Side-chain swaps in a minibinder against Bacillus subtilis YjdB

The target was the uncharacterized protein YjdB from Bacillus subtilis.

Target sequence: HEINSTPTEVKNISISPTHVIKIQDYNLPLKVGETYSVKNNSATRYWTDNQKVAEVDQNGLVTAKSKGKATITLFKGTAVFGKVYVTVY

Starting binder sequence: SLHLPEMTEAEFEELQRSFLEMARSMAEKQGKSAKQVFARFRGFVKTFSKSERRLFRVATKLVMKRLAALRGESAEDFDFAGLDADDLNN

In silico complex, binder last:
């Protein structure tokens, strides 16, 4: 299956399954020391790319640690479910 | 349609792209070496179910080799055997 597909790529995509409902990504400004829950009942795991700036626990609670930027990635099973772009000021 | 098992080839490619983005961003934002990023991914993979971990383990190996290459670091220092063993020990 592959490669030289028909002209329509929207419904036959093997890249991102349309059955995975995602949240809309959003920006989250926080002051140092604030907490904010990014919990979603469909999300199963959370990741931060910058623990120095914003930590996230297994329940989706974000803690702003220091000024800077961090991106929180939410997973539903093995698929990225959404992202939250944290700016700590 | 015809594909509905654990993950299609395209879904796996998207997982790899997402992991690479996560890994590169972590290395840049936290000033971490590829080895340090690998350690963080190894811990993250442990939080998934055993069936999910198989796919994530393979994706992690591929992504970490790519990250090391992009950063001029050796991929031979990664403890891939330990990552594999995590699936057995849980």
């Amino acid at each position: 299956h592959e490669i030289n597909s028909t002209p329509t790529e929207v419904k036959n995509i093997s890249i991102s399954p349309t059955h995975v409902i995602k949240i809309q990504d959003y920006n989250l400004p926080l002051k140092v020391g604030e907490t904010y829950s990014v919990k979603n009942n469909s999300a199963t795991r959370y990741w931060t790319d910058n623990q120095k700036v914003a930590e996230v626990d297994q329940n989706g609670l974000v803690t702003a640690k220091s000024k800077g930027k961090a991106t929180i990635t939410l997973f539903k099973g093995t698929a990225v479910f959404g992202k939250v772009y944290v700016t700590v000021y | 349609s015809l594909h509905l098992p654990e993950m299609t080839e395209a879904e796996f490619e998207e997982l790899q792209r997402s992991f690479l983005e996560m890994a590169r961003s972590m290395a840049e934002k936290q000033g971490k070496s590829a080895k340090q990023v690998f350690a963080r991914f190894r811990g993250f993979v442990k939080t998934f179910s055993k069936s999910e971990r198989r796919l994530f383990r393979v994706a992690t190996k591929l992504v970490m080799k790519r990250l090391a290459a992009l950063r001029g670091e050796s991929a031979e220092d990664f403890d891939f055997a330990g990552l594999d063993a995590d699936d057995l020990n849980n």

All structures were modeled, so every effect on binding is a prediction rather than a measurement.

(1) The starting binder served as the first template. Its Phe44Val swap replaced a helix 2 ring that lay against target Arg45, Trp47 and Phe75. The mutant was predicted to be very harmful and was dropped. It could not be placed reliably on the target, possibly because short, branched valine cannot fill the space beside the two target aromatics.

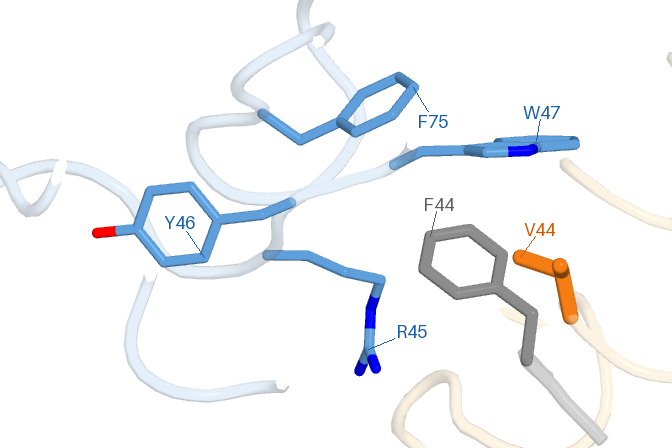
Binder Phe44Val, with the old side chain in gray, the new one in orange, and target Arg45, Tyr46, Trp47 and Phe75 in blue. Here and below, any dashes link polar atoms that lie close in one sampled model; only those that persist from model to model count as bonds in the text.

(2) In Leu2Gln/His3Phe/Ser25Asp/Leu70Glu, only Ser25 of helix 1 had held a steady partner, hydrogen bonding to target Asp49. The combination was predicted to be strongly harmful, and the template stayed. The binder shifted: Asp25 paired with target Lys83, Phe3 met target Thr8, and Lys29 lost its salt bridge to target Asp49. Repulsion between the two aspartates may have contributed, though no swap was isolated.

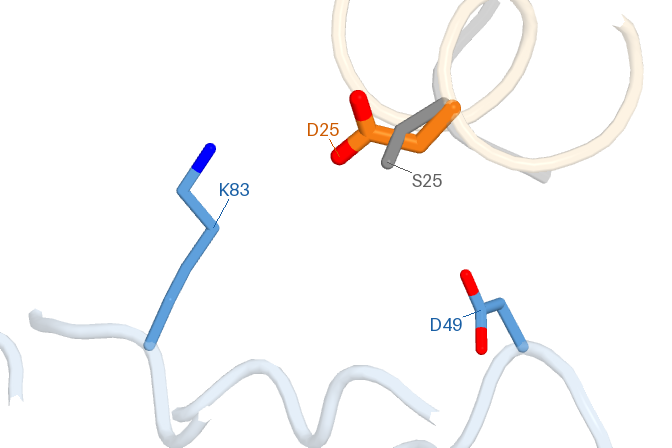
Ser25Asp with target Asp49 and Lys83, the old binder superimposed on the new pose.

(3) Met7Ile/Ser18Thr changed a loop methionine resting on target Thr78 and a helix 1 serine that grazed target Val80. The pair was predicted to be harmless but brought no gain and was not kept. Thr18 sat more fully against target Val80 while Ile7 had no lasting partner, so the two effects may have cancelled.

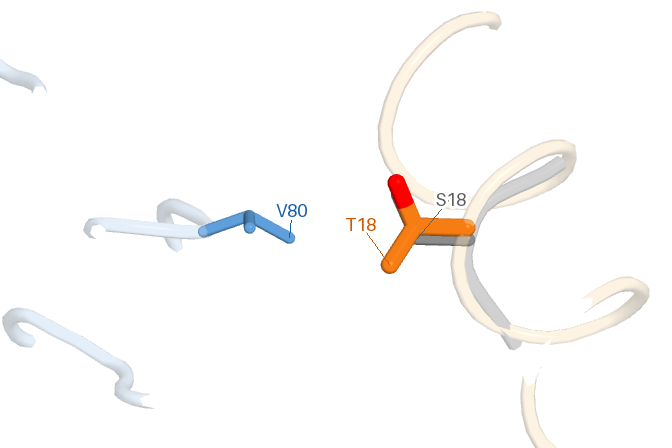
Ser18Thr beside target Val80.

(4) Phe44Leu put an aliphatic side chain in place of the ring touching target Arg45, Trp47 and Phe75. Predicted to be very harmful, it was discarded. Leu44 still reached both target aromatics but not the arginine, and the binder moved, losing helix 1 packing against target Phe75 and Asp49. Hydrophobicity alone appeared insufficient here, and the branched shape may have fitted poorly.

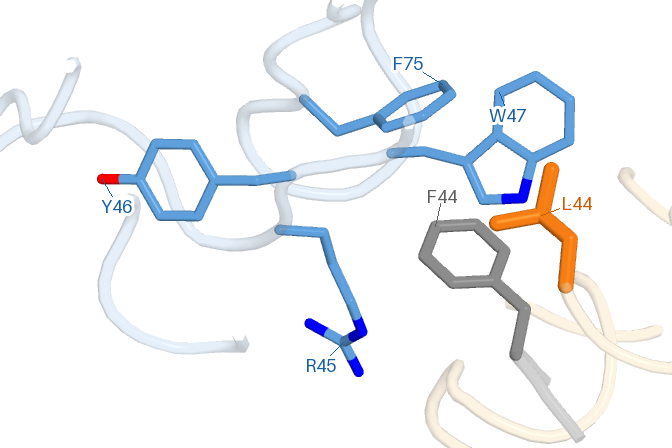
Phe44Leu among target Arg45, Tyr46, Trp47 and Phe75.

(5) Phe48Asn altered the loop after helix 2, where the ring leaned on target Arg45. The swap was predicted to be harmless, and the template was unchanged. Asn48 hydrogen bonded to the same arginine. In a shifted pose, binder Leu4 and Glu6 reached target Ile13 and Ser16, while Glu21 lost its salt bridge to target Lys83, suggesting an even trade.

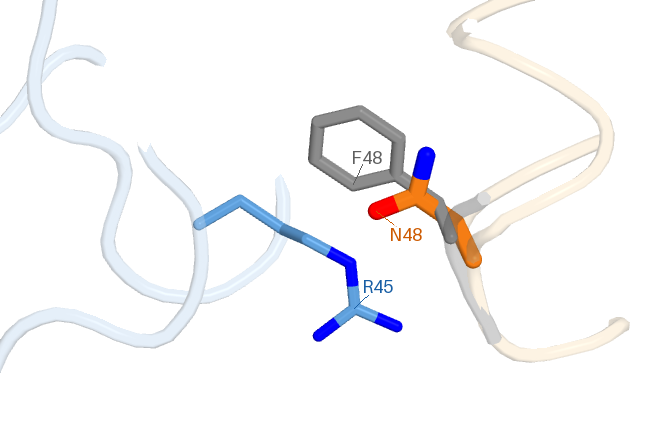
Phe48Asn with target Arg45, the old binder superimposed on the new pose.

(6) Ser18Thr/Phe44Met changed the serine brushing target Val80 and the ring against target Arg45, Trp47 and Phe75. This mutant was predicted to be helpful and became the template. Thr18 packed against target Val80 and Lys83 and hydrogen bonded to the lysine, while Met44 lay on target Trp47. The binder shifted, bringing Glu14 onto target Val80 and giving up some packing at target Asp49. Flexible, unbranched methionine may have fitted where valine and leucine had not, but neither swap was tested alone.

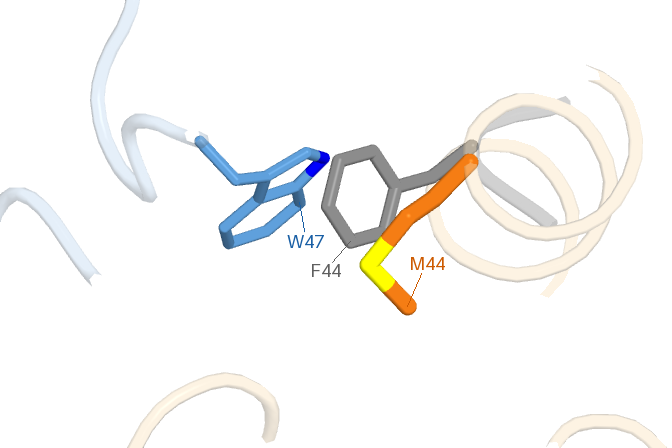
Phe44Met with target Trp47, the old binder superimposed on the new pose.

(7) Thr47Leu changed a helix 2 residue whose backbone hydrogen bonded to target Arg45. It was predicted to be harmless and was not adopted. Leu47 kept the bond, although binder Met22 came off target Phe75. A bond made by the main chain probably depended little on the side chain.

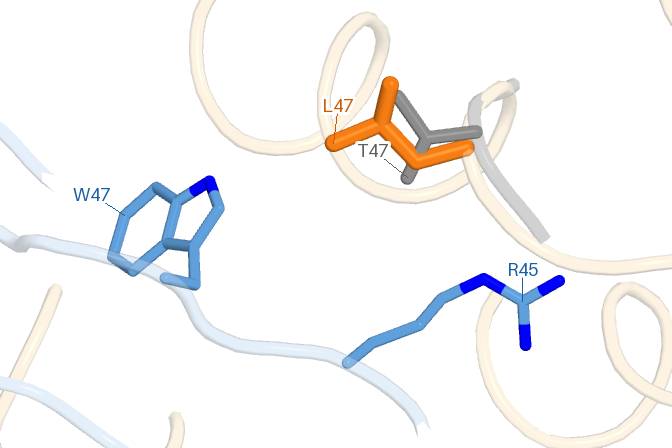
Thr47Leu near target Arg45 and Trp47.

(8) Glu14Tyr/Leu15Trp/Phe48Glu/Phe56Leu spanned helix 1, a loop and helix 3. Glu14 had formed a salt bridge with target Lys22 and touched Val80, while Leu15 had skimmed target Phe75, Thr78 and Val80. Phe48 had contacted target Arg45 and Phe75, and Phe56 target Phe75 and Thr78. The set was predicted to be severely harmful and was rejected. No dependable complex emerged. Crowding by larger rings, loss of the salt bridge and a new charge beside target Phe75 were all plausible causes.

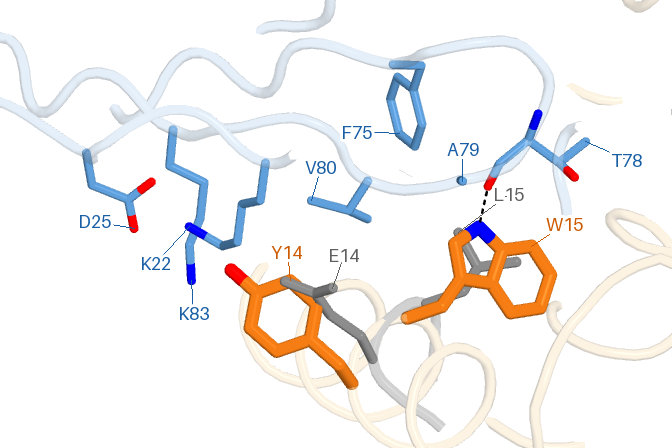
Glu14Tyr and Leu15Trp with target Lys22, Asp25, Phe75, Thr78, Ala79, Val80 and Lys83.

(9) Thr47Leu/Glu76Ala combined the position bonded through its backbone to target Arg45 with a loop glutamate that had no regular partner. The prediction was again a harmless change, and the template stood. The backbone bond persisted, and binder His3 and Thr8 reached target Glu2 and Ile13. These peripheral contacts apparently added little.

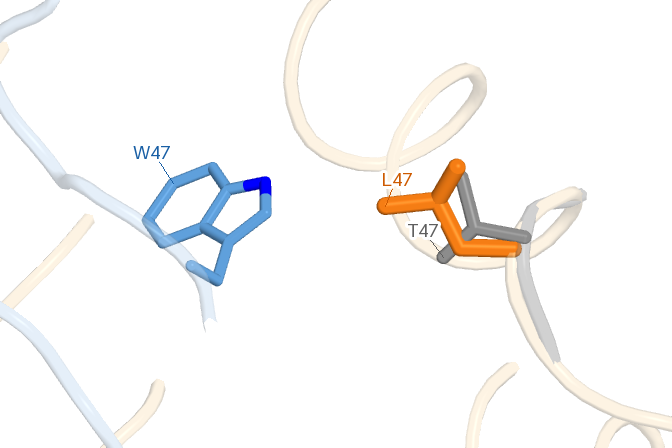
Thr47Leu with target Trp47, the old binder superimposed on the new pose.

(10) Phe56Met replaced the helix 3 ring lying against target Phe75 and Thr78. It was predicted to be slightly helpful and was carried forward. Met56 retained only target Thr78, but binder Met44 now reached target Phe75. A slimmer, more flexible side chain may have let its neighbors settle around that ring.

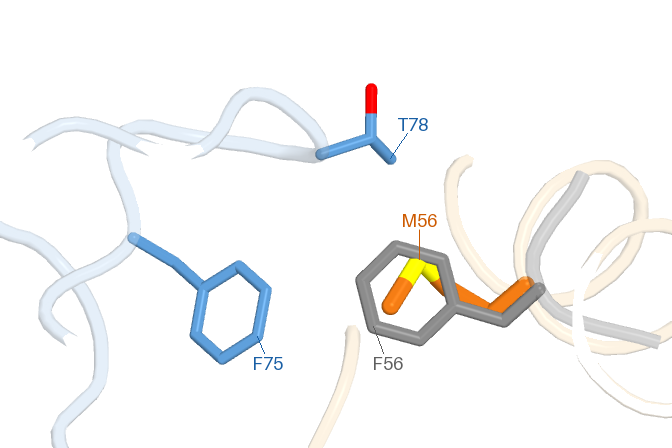
Phe56Met beside target Phe75 and Thr78.

(11) In Glu6Gln/Met7Leu/Ala10Trp/Thr47Arg, loop residue Glu6 had lacked a stable partner, and Met7 had rested on target Thr78 and Ala79. Ala10 of helix 1 had just reached target Pro17, and the Thr47 backbone had bonded to target Arg45. The mutant was predicted to be very harmful and was set aside. Its placement was too uncertain for contacts to explain the result. Tryptophan's bulk, or a new positive charge near target Arg45, could have interfered.

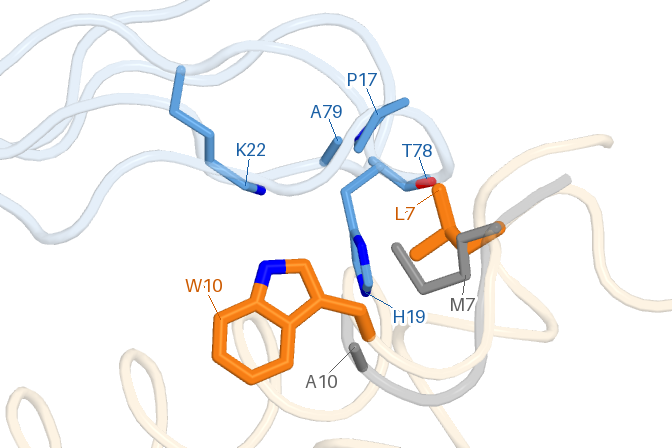
Met7Leu and Ala10Trp with target Pro17, His19, Lys22, Thr78 and Ala79.

(12) Met7Ile/Met22Ala/Thr47Leu/Leu55Val included a helix 1 methionine, Met22, that touched target Trp47, Thr73 and Phe75. Met7 had contacted target Thr78 and Ala79, Leu55 of helix 3 target Thr78, and the Thr47 backbone target Arg45. Together the swaps were predicted to be slightly helpful, and all entered the template. Ala22 kept target Trp47, Ile7 and Val55 kept target Thr78, and the backbone bond survived. Binder Glu11, Leu15 and Met26 gained packing on target Ala79, Phe75 and Asp49, respectively, while Thr18 and Ser25 lost their hydrogen bonds to the target. Smaller side chains may have let helix 1 reseat, but no single swap could be credited.

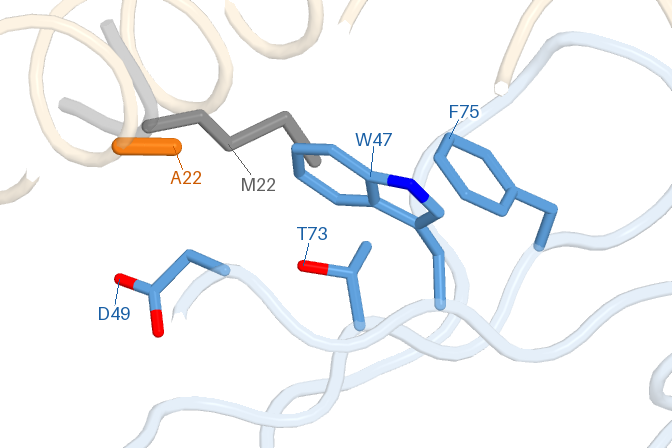
Met22Ala with target Trp47, Asp49, Thr73 and Phe75.

(13) Ile7Asn/Met26His/Leu47Gln/Met56Ser made four nonpolar residues polar. In this template Ile7 touched target Thr78, Met26 target Trp47 and Asp49, and Met56 target Phe75 and Thr78, while the Leu47 backbone bonded to target Arg45. The change was predicted to be strongly harmful and was not retained. No trustworthy binding arrangement was found, perhaps because several hydrophobic contacts were removed at once.

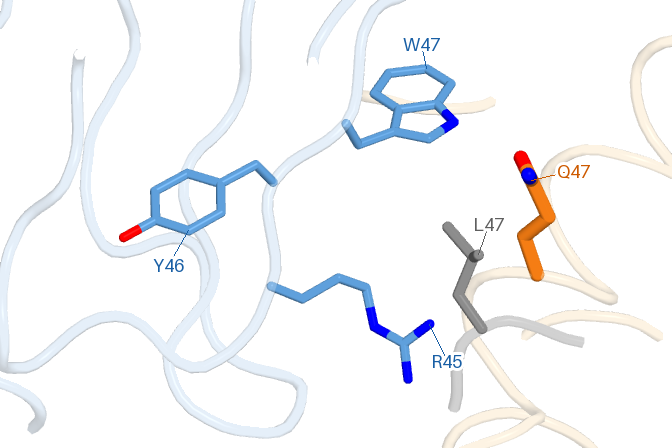
Leu47Gln near target Arg45, Tyr46 and Trp47.

(14) Before Thr18Trp/Gln30Thr/Met44Val/Phe48Tyr, Thr18 had sat on target Val80, and Gln30 of helix 1 had bonded to the target Asp49 backbone and touched Asn50. Met44 had covered target Trp47, and Phe48 target Arg45 and Phe75. Predicted to be very harmful, the mutant was dropped. It lacked a reliable pose, as had mutant 1, which also carried Val44. That made the valine a suspect, although a bulky Trp18 or a shorter Thr30 might also have mattered.

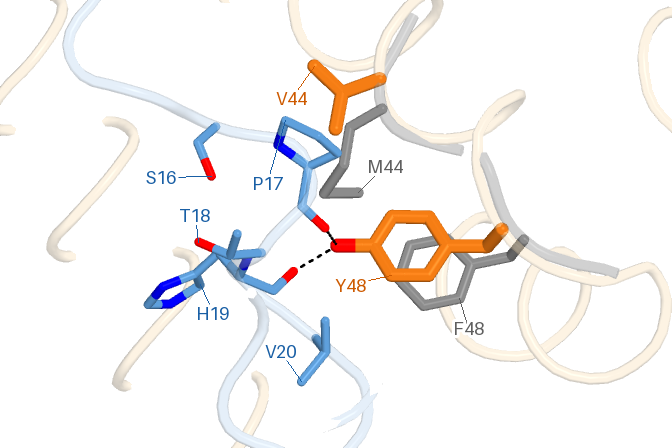
Phe48Tyr and Met44Val with target Ser16, Pro17, Thr18, His19 and Val20, the old binder superimposed on the new pose.

(15) Ala22Met/Leu47Gln/Asp77Gln/Asp86Glu changed the alanine on target Trp47, the leucine bonded by its backbone to target Arg45, and two aspartates without steady partners, in a loop and helix 4. It was predicted to be harmless, and the template remained. Met22 added target Thr73, Gln47 kept the bond, and binder Thr8 and Ala10 reached target Pro17. However, Met26 left target Asp49 and Phe41 left target Trp47, so gains and losses may have balanced. The tolerance of Gln47 suggested that the other swaps had caused the decline in mutant 13.

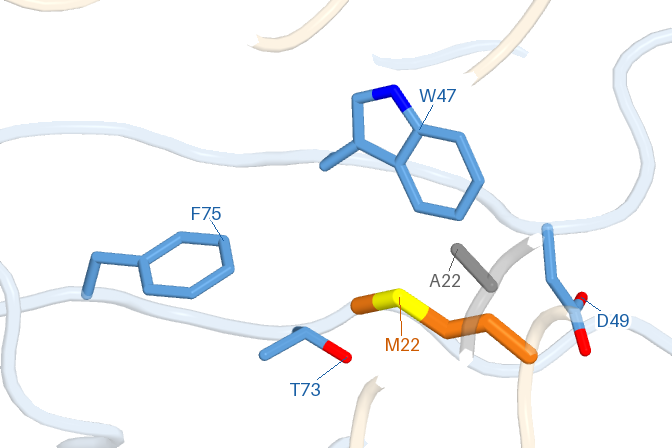
Ala22Met with target Trp47, Asp49, Thr73 and Phe75.

(16) In Glu11Met/Leu15Tyr/Ser25Asn/Phe41Gly, the three helix 1 residues had touched target Ala79, Phe75 and, lightly, Asp49, in that order. Phe41 of helix 2 had pressed against target Trp47. The combination was predicted to be severely harmful and was discarded. The complex could not be modeled with confidence. Glycine removes the ring and tends to destabilize helices, a plausible cause that was not tested separately.

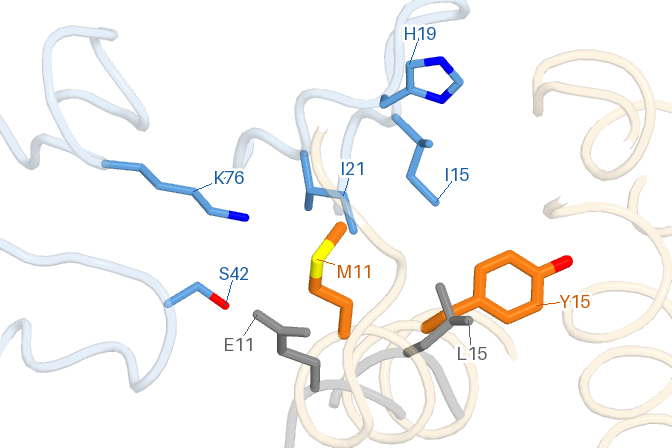
Glu11Met and Leu15Tyr with target Ile15, His19, Ile21, Ser42 and Lys76, the old binder superimposed on the new pose.

(17) Ala22Thr placed a small polar side chain where alanine met target Trp47. The swap was predicted to be harmless and was not taken up. Thr22 held the same contact, and binder Glu11 gained packing on target His19 and a bond to the target Val20 backbone. With alanine, threonine and methionine all accommodated, position 22 appeared permissive.

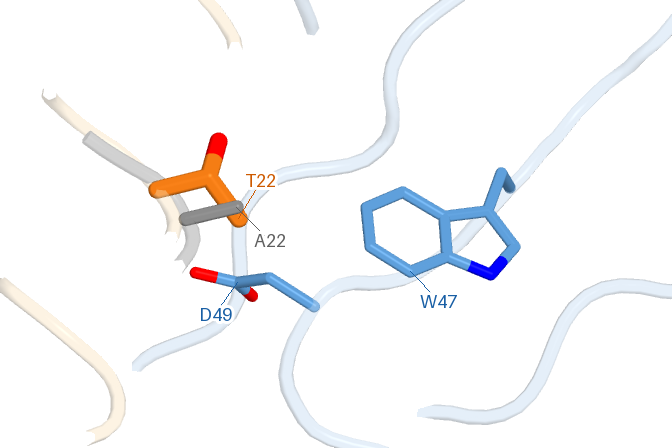
Ala22Thr beside target Trp47 and Asp49.

(18) Ile7Leu/Met26Leu changed the loop residue on target Thr78 and the helix 1 residue on target Trp47 and Asp49. This pair too was predicted to be harmless, leaving the template in place. Leu7 added target Ala79, whereas Leu26 only grazed target Asp49 and Leu15 left target Phe75. New contacts from binder Leu4, Thr8 and Glu11 may have compensated.

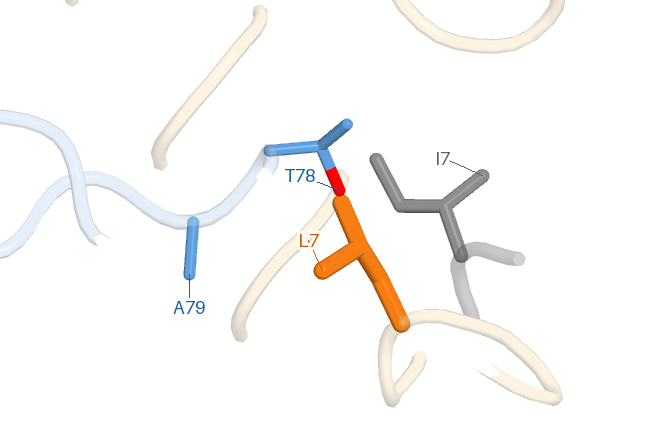
Ile7Leu beside target Thr78 and Ala79.

(19) Leu47Thr/Asp86Glu restored threonine at the position bonded to target Arg45 and lengthened a helix 4 residue with no consistent target contact. The mutant was predicted to be harmless and was not kept. The backbone bond remained, Met44 gained target Phe75, and Met26 lost target Asp49. Binder position 47 again seemed to act mainly through its backbone.

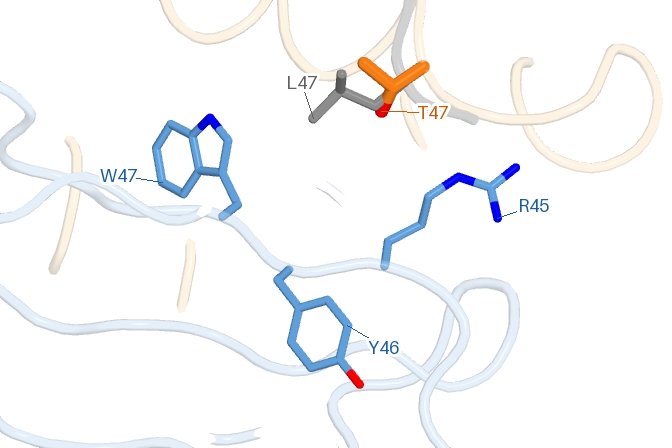
Leu47Thr near target Arg45, Tyr46 and Trp47.

The best design overall was mutant 12, which carried Met7Ile/Ser18Thr/Met22Ala/Phe44Met/Thr47Leu/Leu55Val/Phe56Met relative to the start. It was predicted to be far better than the starting binder, and its interface was modeled with confidence.

Final binder sequence: SLHLPEITEAEFEELQRTFLEAARSMAEKQGKSAKQVFARFRGMVKLFSKSERRVMRVATKLVMKRLAALRGESAEDFDFAGLDADDLNN

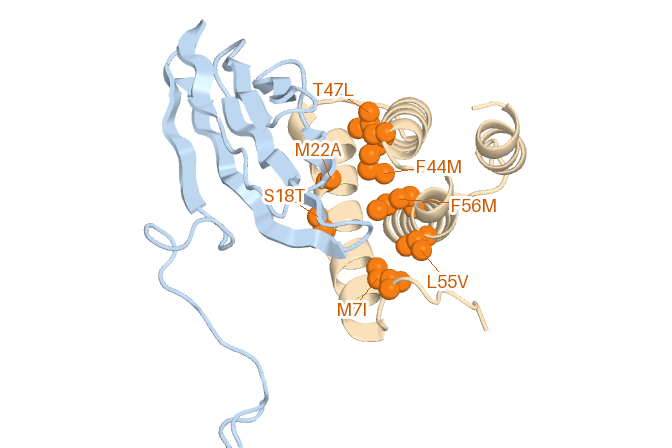
The final complex, with the target in pale blue, the binder in pale orange, and side chains that differ from the start as orange spheres.

The predictions favored a binder that covered two aromatics on the target's strands, Trp47 and Phe75, with mostly nonpolar side chains. Binder Ala22, Met26, Phe41 and Met44 surrounded the tryptophan, and binder Leu15, Phe19, Phe48 and Met56 the phenylalanine. Position 44 was sensitive to shape, accepting methionine or phenylalanine but not valine or leucine, and methionine was slightly preferred to phenylalanine at position 56. Modest side chains extended the patch, with Ile7 and Val55 on target Thr78 and Thr18 on target Val80.

Polar groups lined the edge of the favored interface. Binder Glu21 and Glu52 formed salt bridges with target Lys83 and Arg45, while Gln30 and Arg40 bonded to the backbone of target Asp49 and Thr48. Binder position 47 bonded to target Arg45 through its own backbone and accepted threonine, leucine or glutamine, and positions 7 and 22 also allowed some variety.

The predictions disfavored several other changes, though only in combined mutants, so their individual costs remained uncertain. These included making several hydrophobic contacts polar, adding large aromatics at binder positions 10, 14, 15 or 18, putting glycine at position 41, and placing like charges beside target Asp49 or Arg45.